Interviewer: The starting design is a 74-residue minibinder against MraZ, a transcriptional regulator from Bacillota.

The target sequence: MLTGEYQHSMDPKGRVTVPSRFREELGERFYVMIGTDGCLNLLSEEQVGIATEKIKALPPKQAKLLLRKTFGQAAEVEPDKQGRILIPEKLREHAGLIKDVTLVGASTRAELWDTERWQAYNDAQSPEDVEELMNLLTF

The starting design: SQEEKYARVREILGNQHERRLATAARVARRRRREAAGSGEEERAAVERRIERDERQLAEDYEFKLLLLDVLFSQ

Predicted complex (target, then binder):
């Protein structure tokens, strides 16, 4: 289970350290793909398989669109001996990664954020809206 | 009802999007001010970053609406 928030720096080549606890859950090889709020998702091979099956259960037109959007830019990565992964340029552009990054555990996935975007995202959240969403979606 | 829940979640997502647009506008104004004394190339890079960020916000919102439709299509 992926939990916690870790701040780190991306190096000039686009490498980001992934905490060992996250690597234990994600495996020796895992995927980086677009997220829903201008971040990147890190998913294990198992979790990608589960997500793929859910998408395939949709009507064919929606399934094709979502698979293309989700996996068209996805990258398989393998951490180096120092636990770093290389984030491809197109994914860095999607997430606006410059230097300071924040990794956030989100249960079955991890999220990689540009730290300034993460702060702006949290500043734009309404605690009342978050609470209402939780109530509406937990019935 | 499912219809009431869908409408409420969609409204919340729209309100969130408007707040993110307002934050992005504030950040864009700040970046332009900071670059005002810079050369033309630096100012152009700032405008490209602003345009890219605005496009990303629109794409994020569209993607969230797609996911919402999927969630409630059962």
């Amino acid at each position: 289970m992926l939990t916690g928030e870790y701040q780190h720096s991306m190096d000039p080549k686009g490498r980001v350290t992934v905490p060992s606890r996250f690597r234990e859950e994600l495996g020796e090889r895992f995927y980086v793909m677009i997220g829903t709020d201008g971040c990147l998702n890190l998913l294990s091979e198992e979790q990608v398989g589960i997500a793929t099956e859910k998408i395939k259960a949709l009507p064919p037109k929606q399934a094709k669109l979502l698979l293309r959007k989700t996996f068209g830019q996805a990258a398989e990565v393998e951490p180096d001996k120092q636990g770093r992964i290389l984030i491809p340029e197109k994914l860095r552009e999607h997430a606006g990664l410059i230097k300071d990054v924040t990794l956030v555990g989100a249960s079955t996935r991890a999220e990689l954020w540009d730290t300034e975007r993460w702060q702006a995202y949290n500043d734009a959240q309404s605690p009342e809206d978050v609470e209402e969403l939780m109530n509406l979606l937990t019935f | 009802s499912q219809e009431e829940k869908y409408a409420r979640v969609r409204e919340i997502l729209g309100n969130q999007h408007e707040r993110r647009l307002a934050t992005a506008a504030r950040v864009a104004r700040r970046r332009r001010r900071e670059a005002a004394g810079s050369g033309e190339e630096e100012r152009a890079a700032v405008e490209r970053r602003i345009e890219r960020d605005e496009r990303q916000l629109a794409e994020d919102y569209e993607f969230k609406l797609l996911l919402l439709d999927v969630l409630f299509s059962q």

How does the binder sit?

Designer: It lays two helices against the target. On the first, R8, V9 and I12 cover a target helix around E132, L133 and L136, while R19 pairs with target D129. On the second, F63, L67 and V70 meet a nonpolar patch around target L58 and L66. Binder R20 and K64, one from each helix, form salt bridges with target D37. These structures and all the outcomes are computed predictions, so measured binding could differ.

Interviewer: The first step is D60N. Binder D60 rests against target T36 and D37 and hydrogen-bonds to the G38 backbone. What happens?

Designer: Computed binding is about the same, so the start remains the running best. Of those partners, N60 keeps only T36. Removing a negative charge near target D37 may offset the lost hydrogen bond.

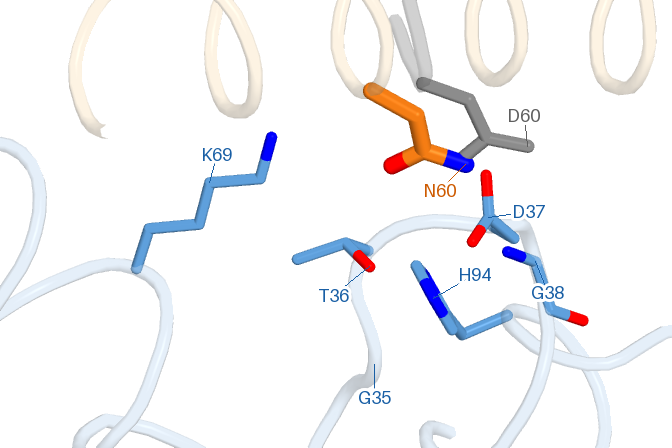
D60N near target T36, D37 and G38, with the old side chain gray, the new one orange and target residues blue. These views use one predicted model apiece and draw its polar contacts as dashes; only those that persist from model to model count as bonds in the text.

Interviewer: What about T23V, where the first-helix threonine touches target A120?

Designer: The calculation strongly favors it, making this the running best. V23 contacts target A120, D123 and A124. Valine keeps threonine's branched shape but trades the hydroxyl for a methyl, which probably suits a surface lined with alanines.

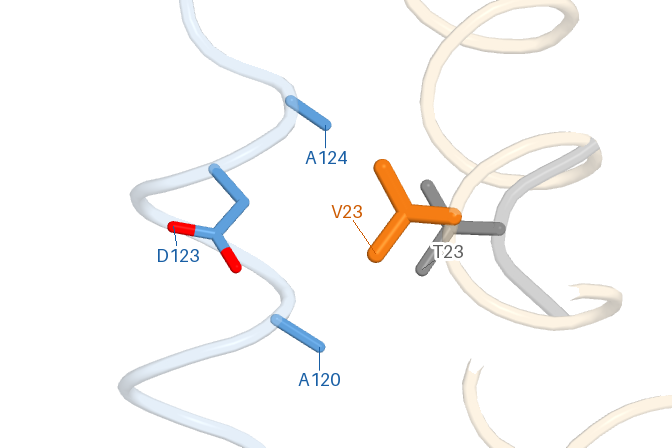
T23V beside target A120, D123 and A124.

Interviewer: Early in that helix, binder K5 only grazes target L136. How does K5N fare?

Designer: It makes little difference to the calculation, and K5 stays. Asparagine sits more closely against L136, but that peripheral contact seems to add little.

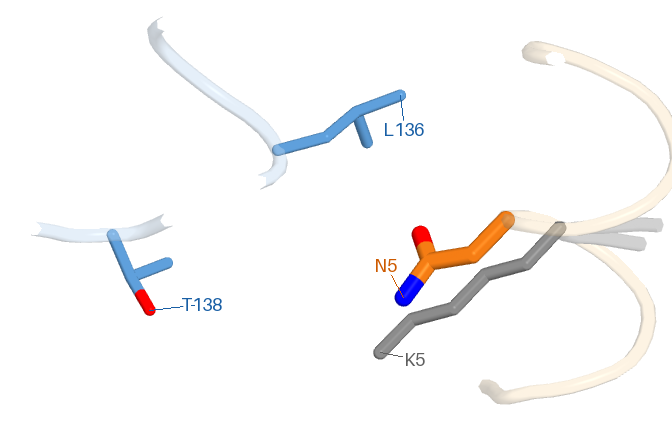
K5N with target L136 and T138.

Interviewer: Near the end of the second helix, F72 has no consistent target partner. What does F72A do?

Designer: Computed binding holds level, and the mutation is set aside. Alanine finds no partner either, suggesting that the ring contributes little in this design.

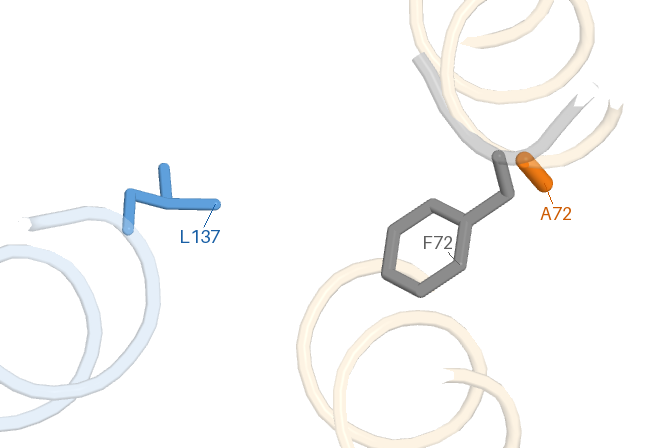
F72A with target L137.

Interviewer: Its neighbor S73 brushes target Q62. And S73A?

Designer: The calculation has no real preference, so serine remains. Alanine loses that faint contact, which is presumably too marginal to matter.

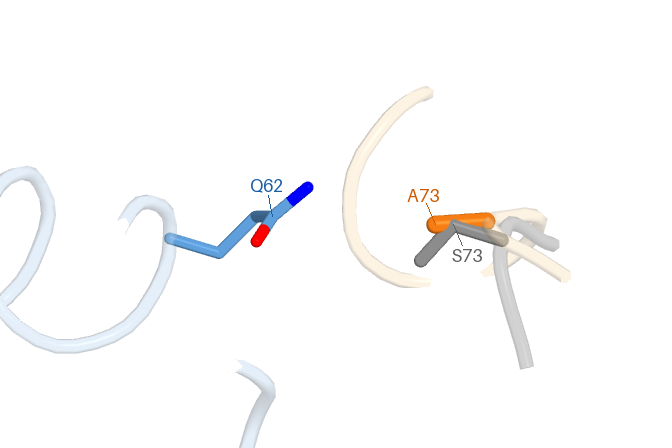
S73A with target Q62.

Interviewer: K64E changes the second-helix lysine that pairs with target D37. What is the result?

Designer: Computed binding goes down sharply, and K64 is retained. The prediction cannot place this variant reliably, so its contacts are unknown. The likely cause is that an attraction to D37 becomes a repulsion between two acids.

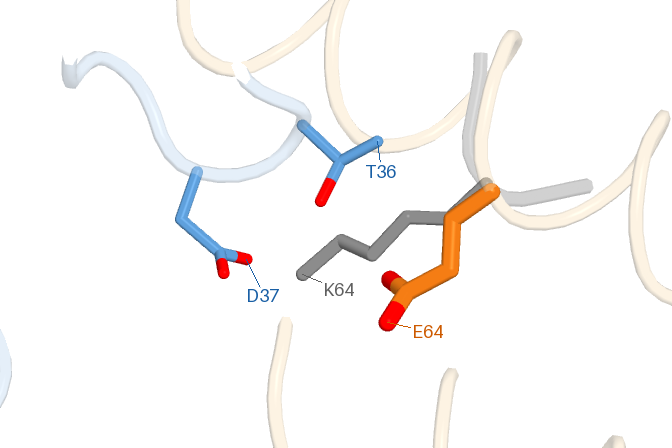
K64E with target T36 and D37.

Interviewer: N15R+L71Y changes one residue on each helix, neither in regular contact with the target. How does the pair do?

Designer: It is favored by the calculation and becomes the running best. R15 forms a salt bridge with target D129. Y71 lies against target L137 and hydrogen-bonds to the T138 backbone, a dual role that suits a ring bearing a hydroxyl. Binder V9 also reaches target L137. Either mutation could account for the gain.

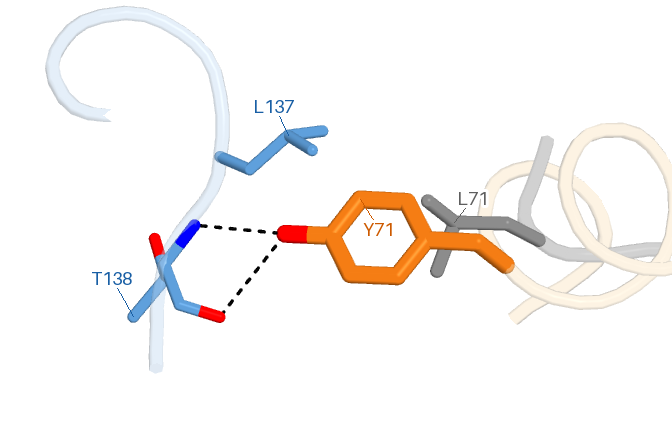
L71Y beside target L137 and T138.

Interviewer: Binder V23 sits on target A120, D123 and A124. What comes of V23F?

Designer: A large drop in computed binding, so valine stays. F23 touches target A120 and D123 but loses A124, and binder R20 comes away from target Y121. The ring is probably too bulky for these closely spaced helices. Taken with threonine, this suggests a site for something both compact and nonpolar.

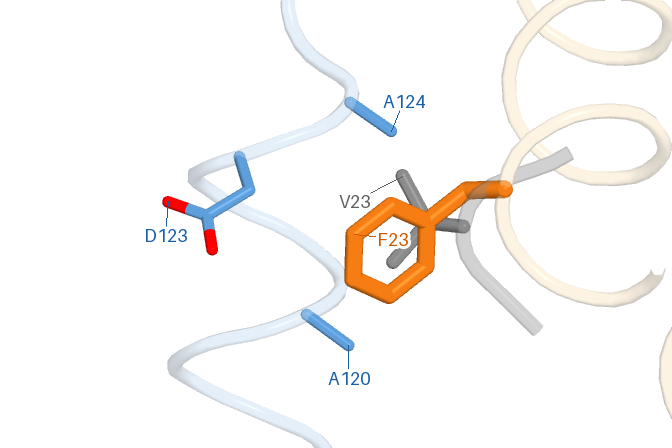
V23F beside target A120, D123 and A124.

Interviewer: In the running best, Q16 on the first helix only skims target Q125. What about Q16E?

Designer: Computed binding goes up, and E16 is carried forward. It hydrogen-bonds to Q125, perhaps because a carboxylate is a stronger acceptor than an amide. It also lies near the negative charge of target D37, a cost that binder R20 and K64 may soften.

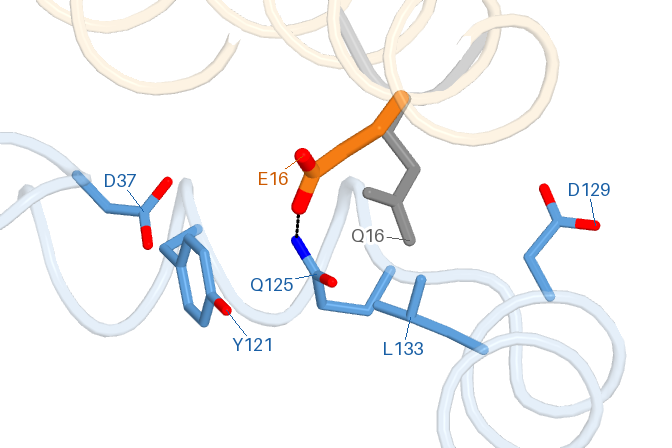
Q16E among target D37, Y121, Q125 and D129.

Interviewer: Take R8F+E16S. Binder R8 lies on target L136 and forms a salt bridge with E132, while E16 has its bond to target Q125.

Designer: The calculation disfavors the pair, and neither is kept. F8 still touches target E132 but cannot pair with its charge, and S16 merely grazes target D129. Binder Y71 and F72 also slip off target L137. Both mutations remove a polar interaction, so either may be responsible.

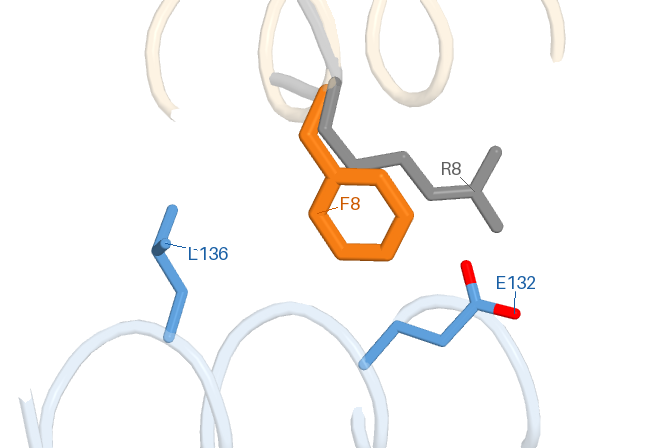
R8F with target E132 and L136.

Interviewer: How about R29A+D60S? R29, on the first helix, has no lasting target contact, and D60 still meets target T36, D37 and G38.

Designer: This step raises computed binding, and both mutations join the running best. S60 hydrogen-bonds to the target T36 backbone, while A29 stays out of contact. Serine may avoid repulsion from target D37 while supplying a backbone bond, which the equally neutral asparagine lacks. A contribution from R29A cannot be excluded.

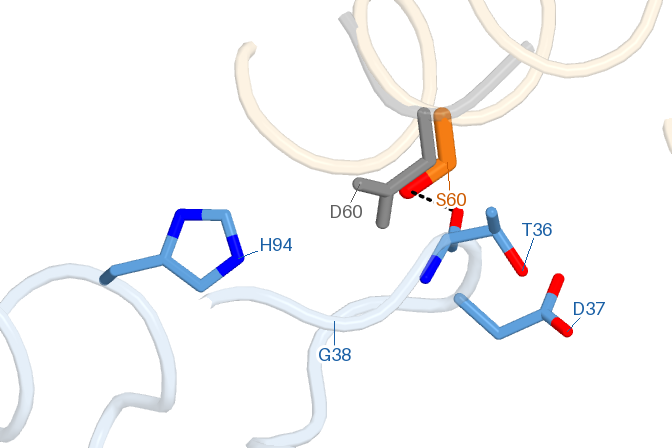
D60S near target T36, D37, G38 and H94.

Interviewer: Binder K64 pairs with target D37, and S73 now hydrogen-bonds to target Q62. Where does K64E+S73E land?

Designer: It is heavily disfavored by the calculation and is dropped. E64 puts a negative charge beside D37, E73 has no stable partner, and binder E16 loses its bond to target Q125. Since K64E alone is so damaging in an earlier design, it probably explains much of this loss.

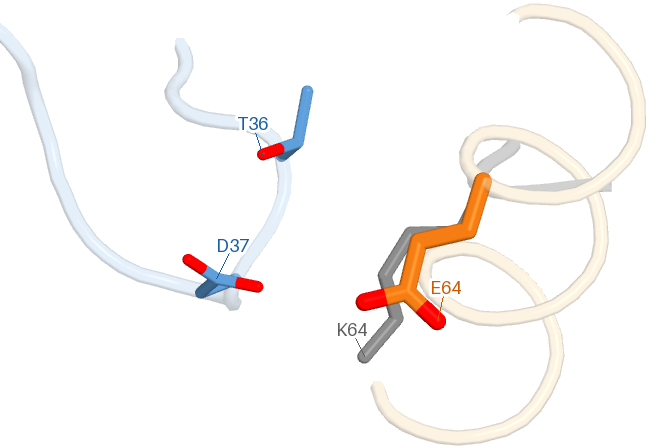
K64E beside target T36 and D37.

Interviewer: On the second helix, R52 makes glancing contact with target E93. Does R52H change anything?

Designer: Computed binding barely moves, so R52 stays. Histidine hydrogen-bonds to the E93 backbone, but elsewhere binder R30 loses a salt bridge with target E116, and binder R49 approaches the like charge of target R117. These effects may cancel.

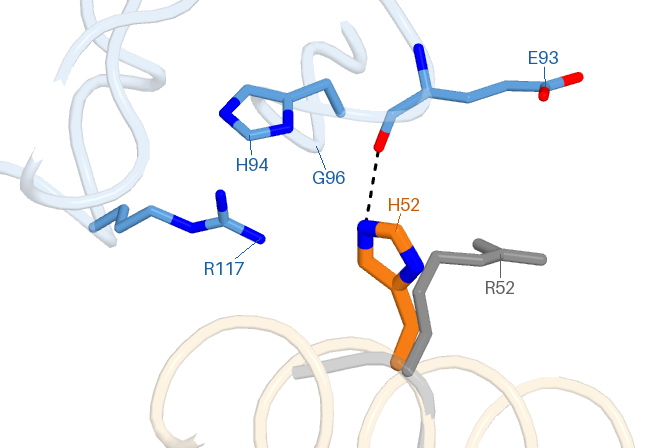
R52H with target E93, H94, G96 and R117.

Interviewer: And R30G, at the first-helix arginine that makes that bridge to target E116?

Designer: The calculation rates it about even, and the running best is unchanged. Glycine makes no regular contact, and binder R49 loses a bridge to target D114. Such bridges may be worth little if water can readily surround the charges.

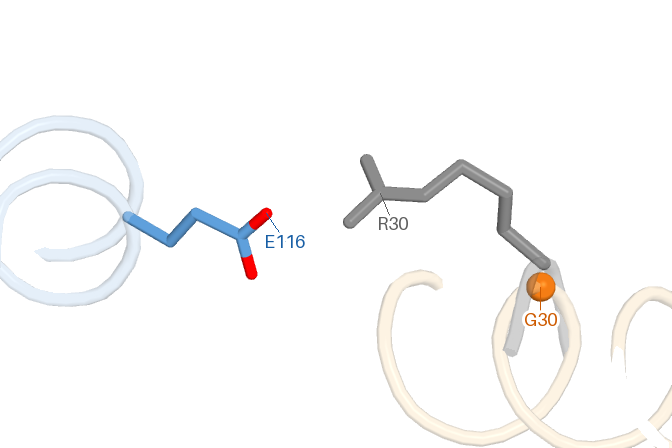
R30G with target E116.

Interviewer: R15Y+E16D alters adjacent binder residues, one paired with target D129 and the other bonded to target Q125. What follows?

Designer: Computed binding goes down, so R15 and E16 remain. Y15 has no settled partner, and D16 only brushes target A124 and Q125. Aspartate keeps the charge but is one carbon shorter, so reach may matter, though its effect cannot be separated from the lost salt bridge.

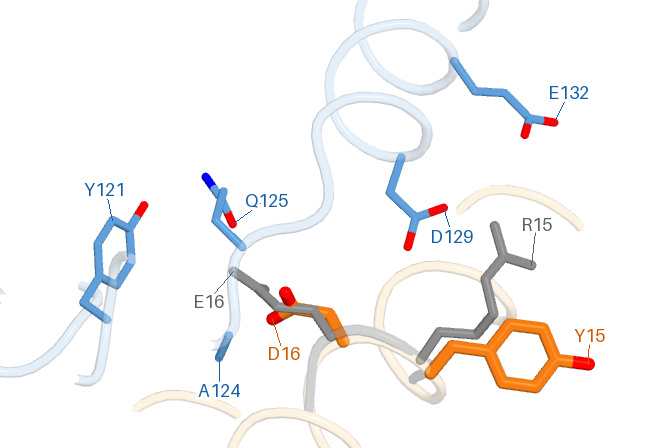
R15Y+E16D with target A124, Q125, D129 and E132.

Interviewer: Consider I12L+Y71R. Binder I12 rests on target D129 and E132, and Y71 engages target L137 and T138.

Designer: The computed result is roughly a tie, and neither is adopted. L12 keeps both partners and adds target L133. R71 lies along target L137 and hydrogen-bonds to its backbone. Each replacement appears able to do much the same job as the residue it displaces.

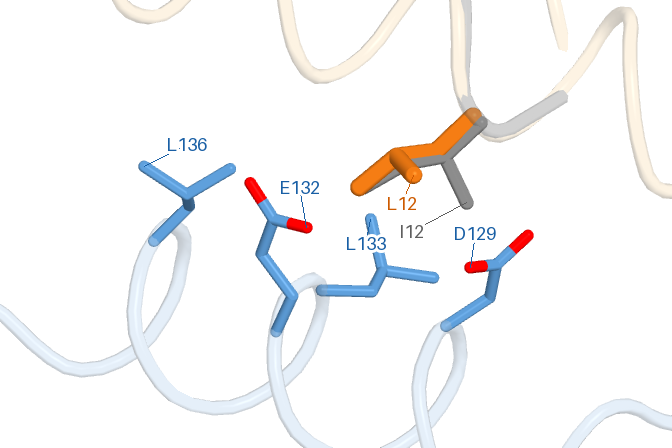
I12L among target D129, E132, L133 and L136.

Interviewer: What of R19Q+R31D, both on the first helix? R19 pairs with target D129, touches S126 and hydrogen-bonds to the A124 backbone. Binder R31 pairs with target E116.

Designer: The calculation strongly disfavors this step, so both arginines stay. Q19 only leans on target A124, and D31 loses contact. The many interactions of R19 make its loss a plausible cause, but placing an acid near target E116 could also hurt.

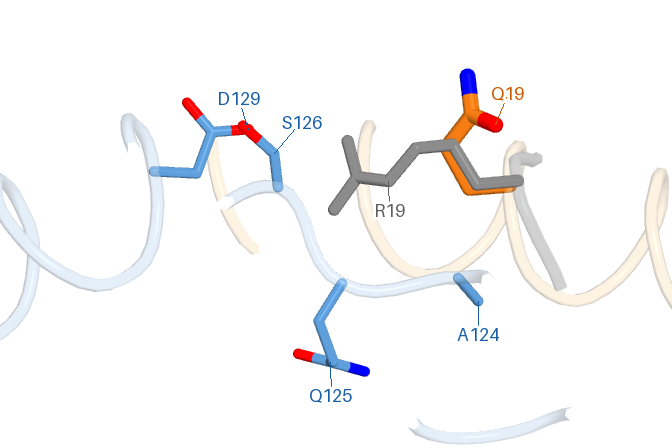
R19Q with target A124, Q125, S126 and D129.

Interviewer: S60D+Y71L restores two starting residues. Binder S60 bonds to the target T36 backbone, and Y71 meets target L137 and T138. How does that compare?

Designer: Computed binding falls, and the running best stands. D60 regains its bond to target G38 but sits against acidic D37 again. L71 makes no consistent contact, and binder V9 leaves target L136 and L137. This fits a benefit from S60, Y71 or both, without isolating either.

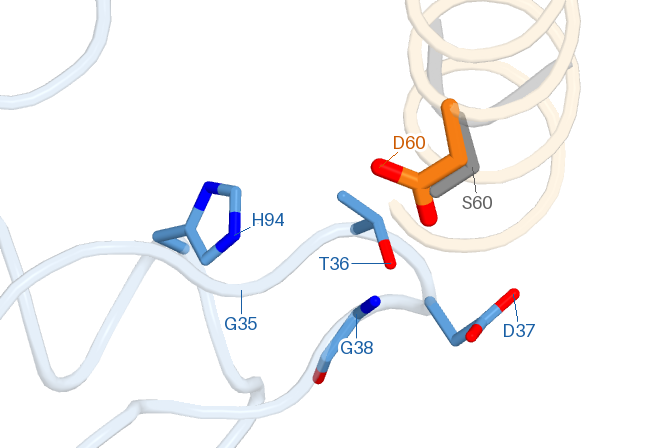
S60D near target T36, D37 and G38.

Interviewer: On the first helix, V9 nestles against target L133, L136 and L137. What does V9A do?

Designer: It leaves computed binding essentially unchanged and is not carried forward. Alanine only skims target L133 and L136, while binder K5 settles onto L136. The contacts do not clearly explain why losing that much packing costs so little.

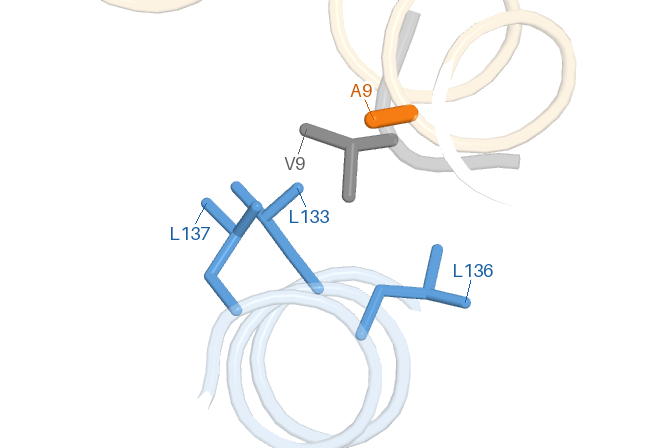
V9A with target L133, L136 and L137.

Interviewer: Which variant ranks highest overall?

Designer: The one carrying N15R+Q16E+T23V+R29A+D60S+L71Y. The calculation favors it over the start by a wide margin, and its interface is predicted with confidence.

Its sequence: SQEEKYARVREILGREHERRLAVAARVAARRRREAAGSGEEERAAVERRIERDERQLAESYEFKLLLLDVYFSQ

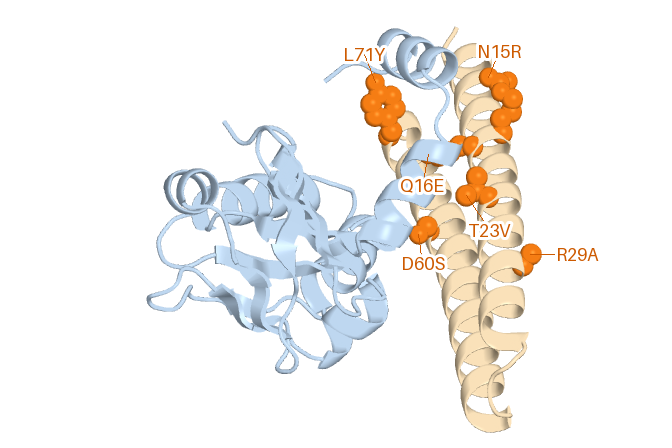
The whole final complex, with the target pale blue, the binder pale orange and side chains that differ from the start as orange spheres.

Interviewer: So what does this target want from a binder?

Designer: The predictions favor positive side chains facing its acids: binder R20 and K64 at target D37, R15 and R19 at target D129, and R8 at target E132. Of these, only K64 is tested alone, and R20 is supported by its contacts only. Single mutations also favor a compact, nonpolar valine at binder position 23, against target A120 and A124, and a glutamate at binder position 16 that reaches target Q125.

Paired mutations point, less firmly, to a small neutral hydrogen-bonding residue at binder position 60. At binder position 71, they suggest a long side chain that can both lie on target L137 and bond to the nearby backbone.

The calculation disfavors an acid at binder position 64, a bulky ring at 23, and combinations that shorten E16 or remove the arginines facing target D129 and E132. It is more tolerant of the substitutions at binder positions 5, 9, 30, 52 and 72, and of alanine at 73, so a visible contact does not always add to predicted binding.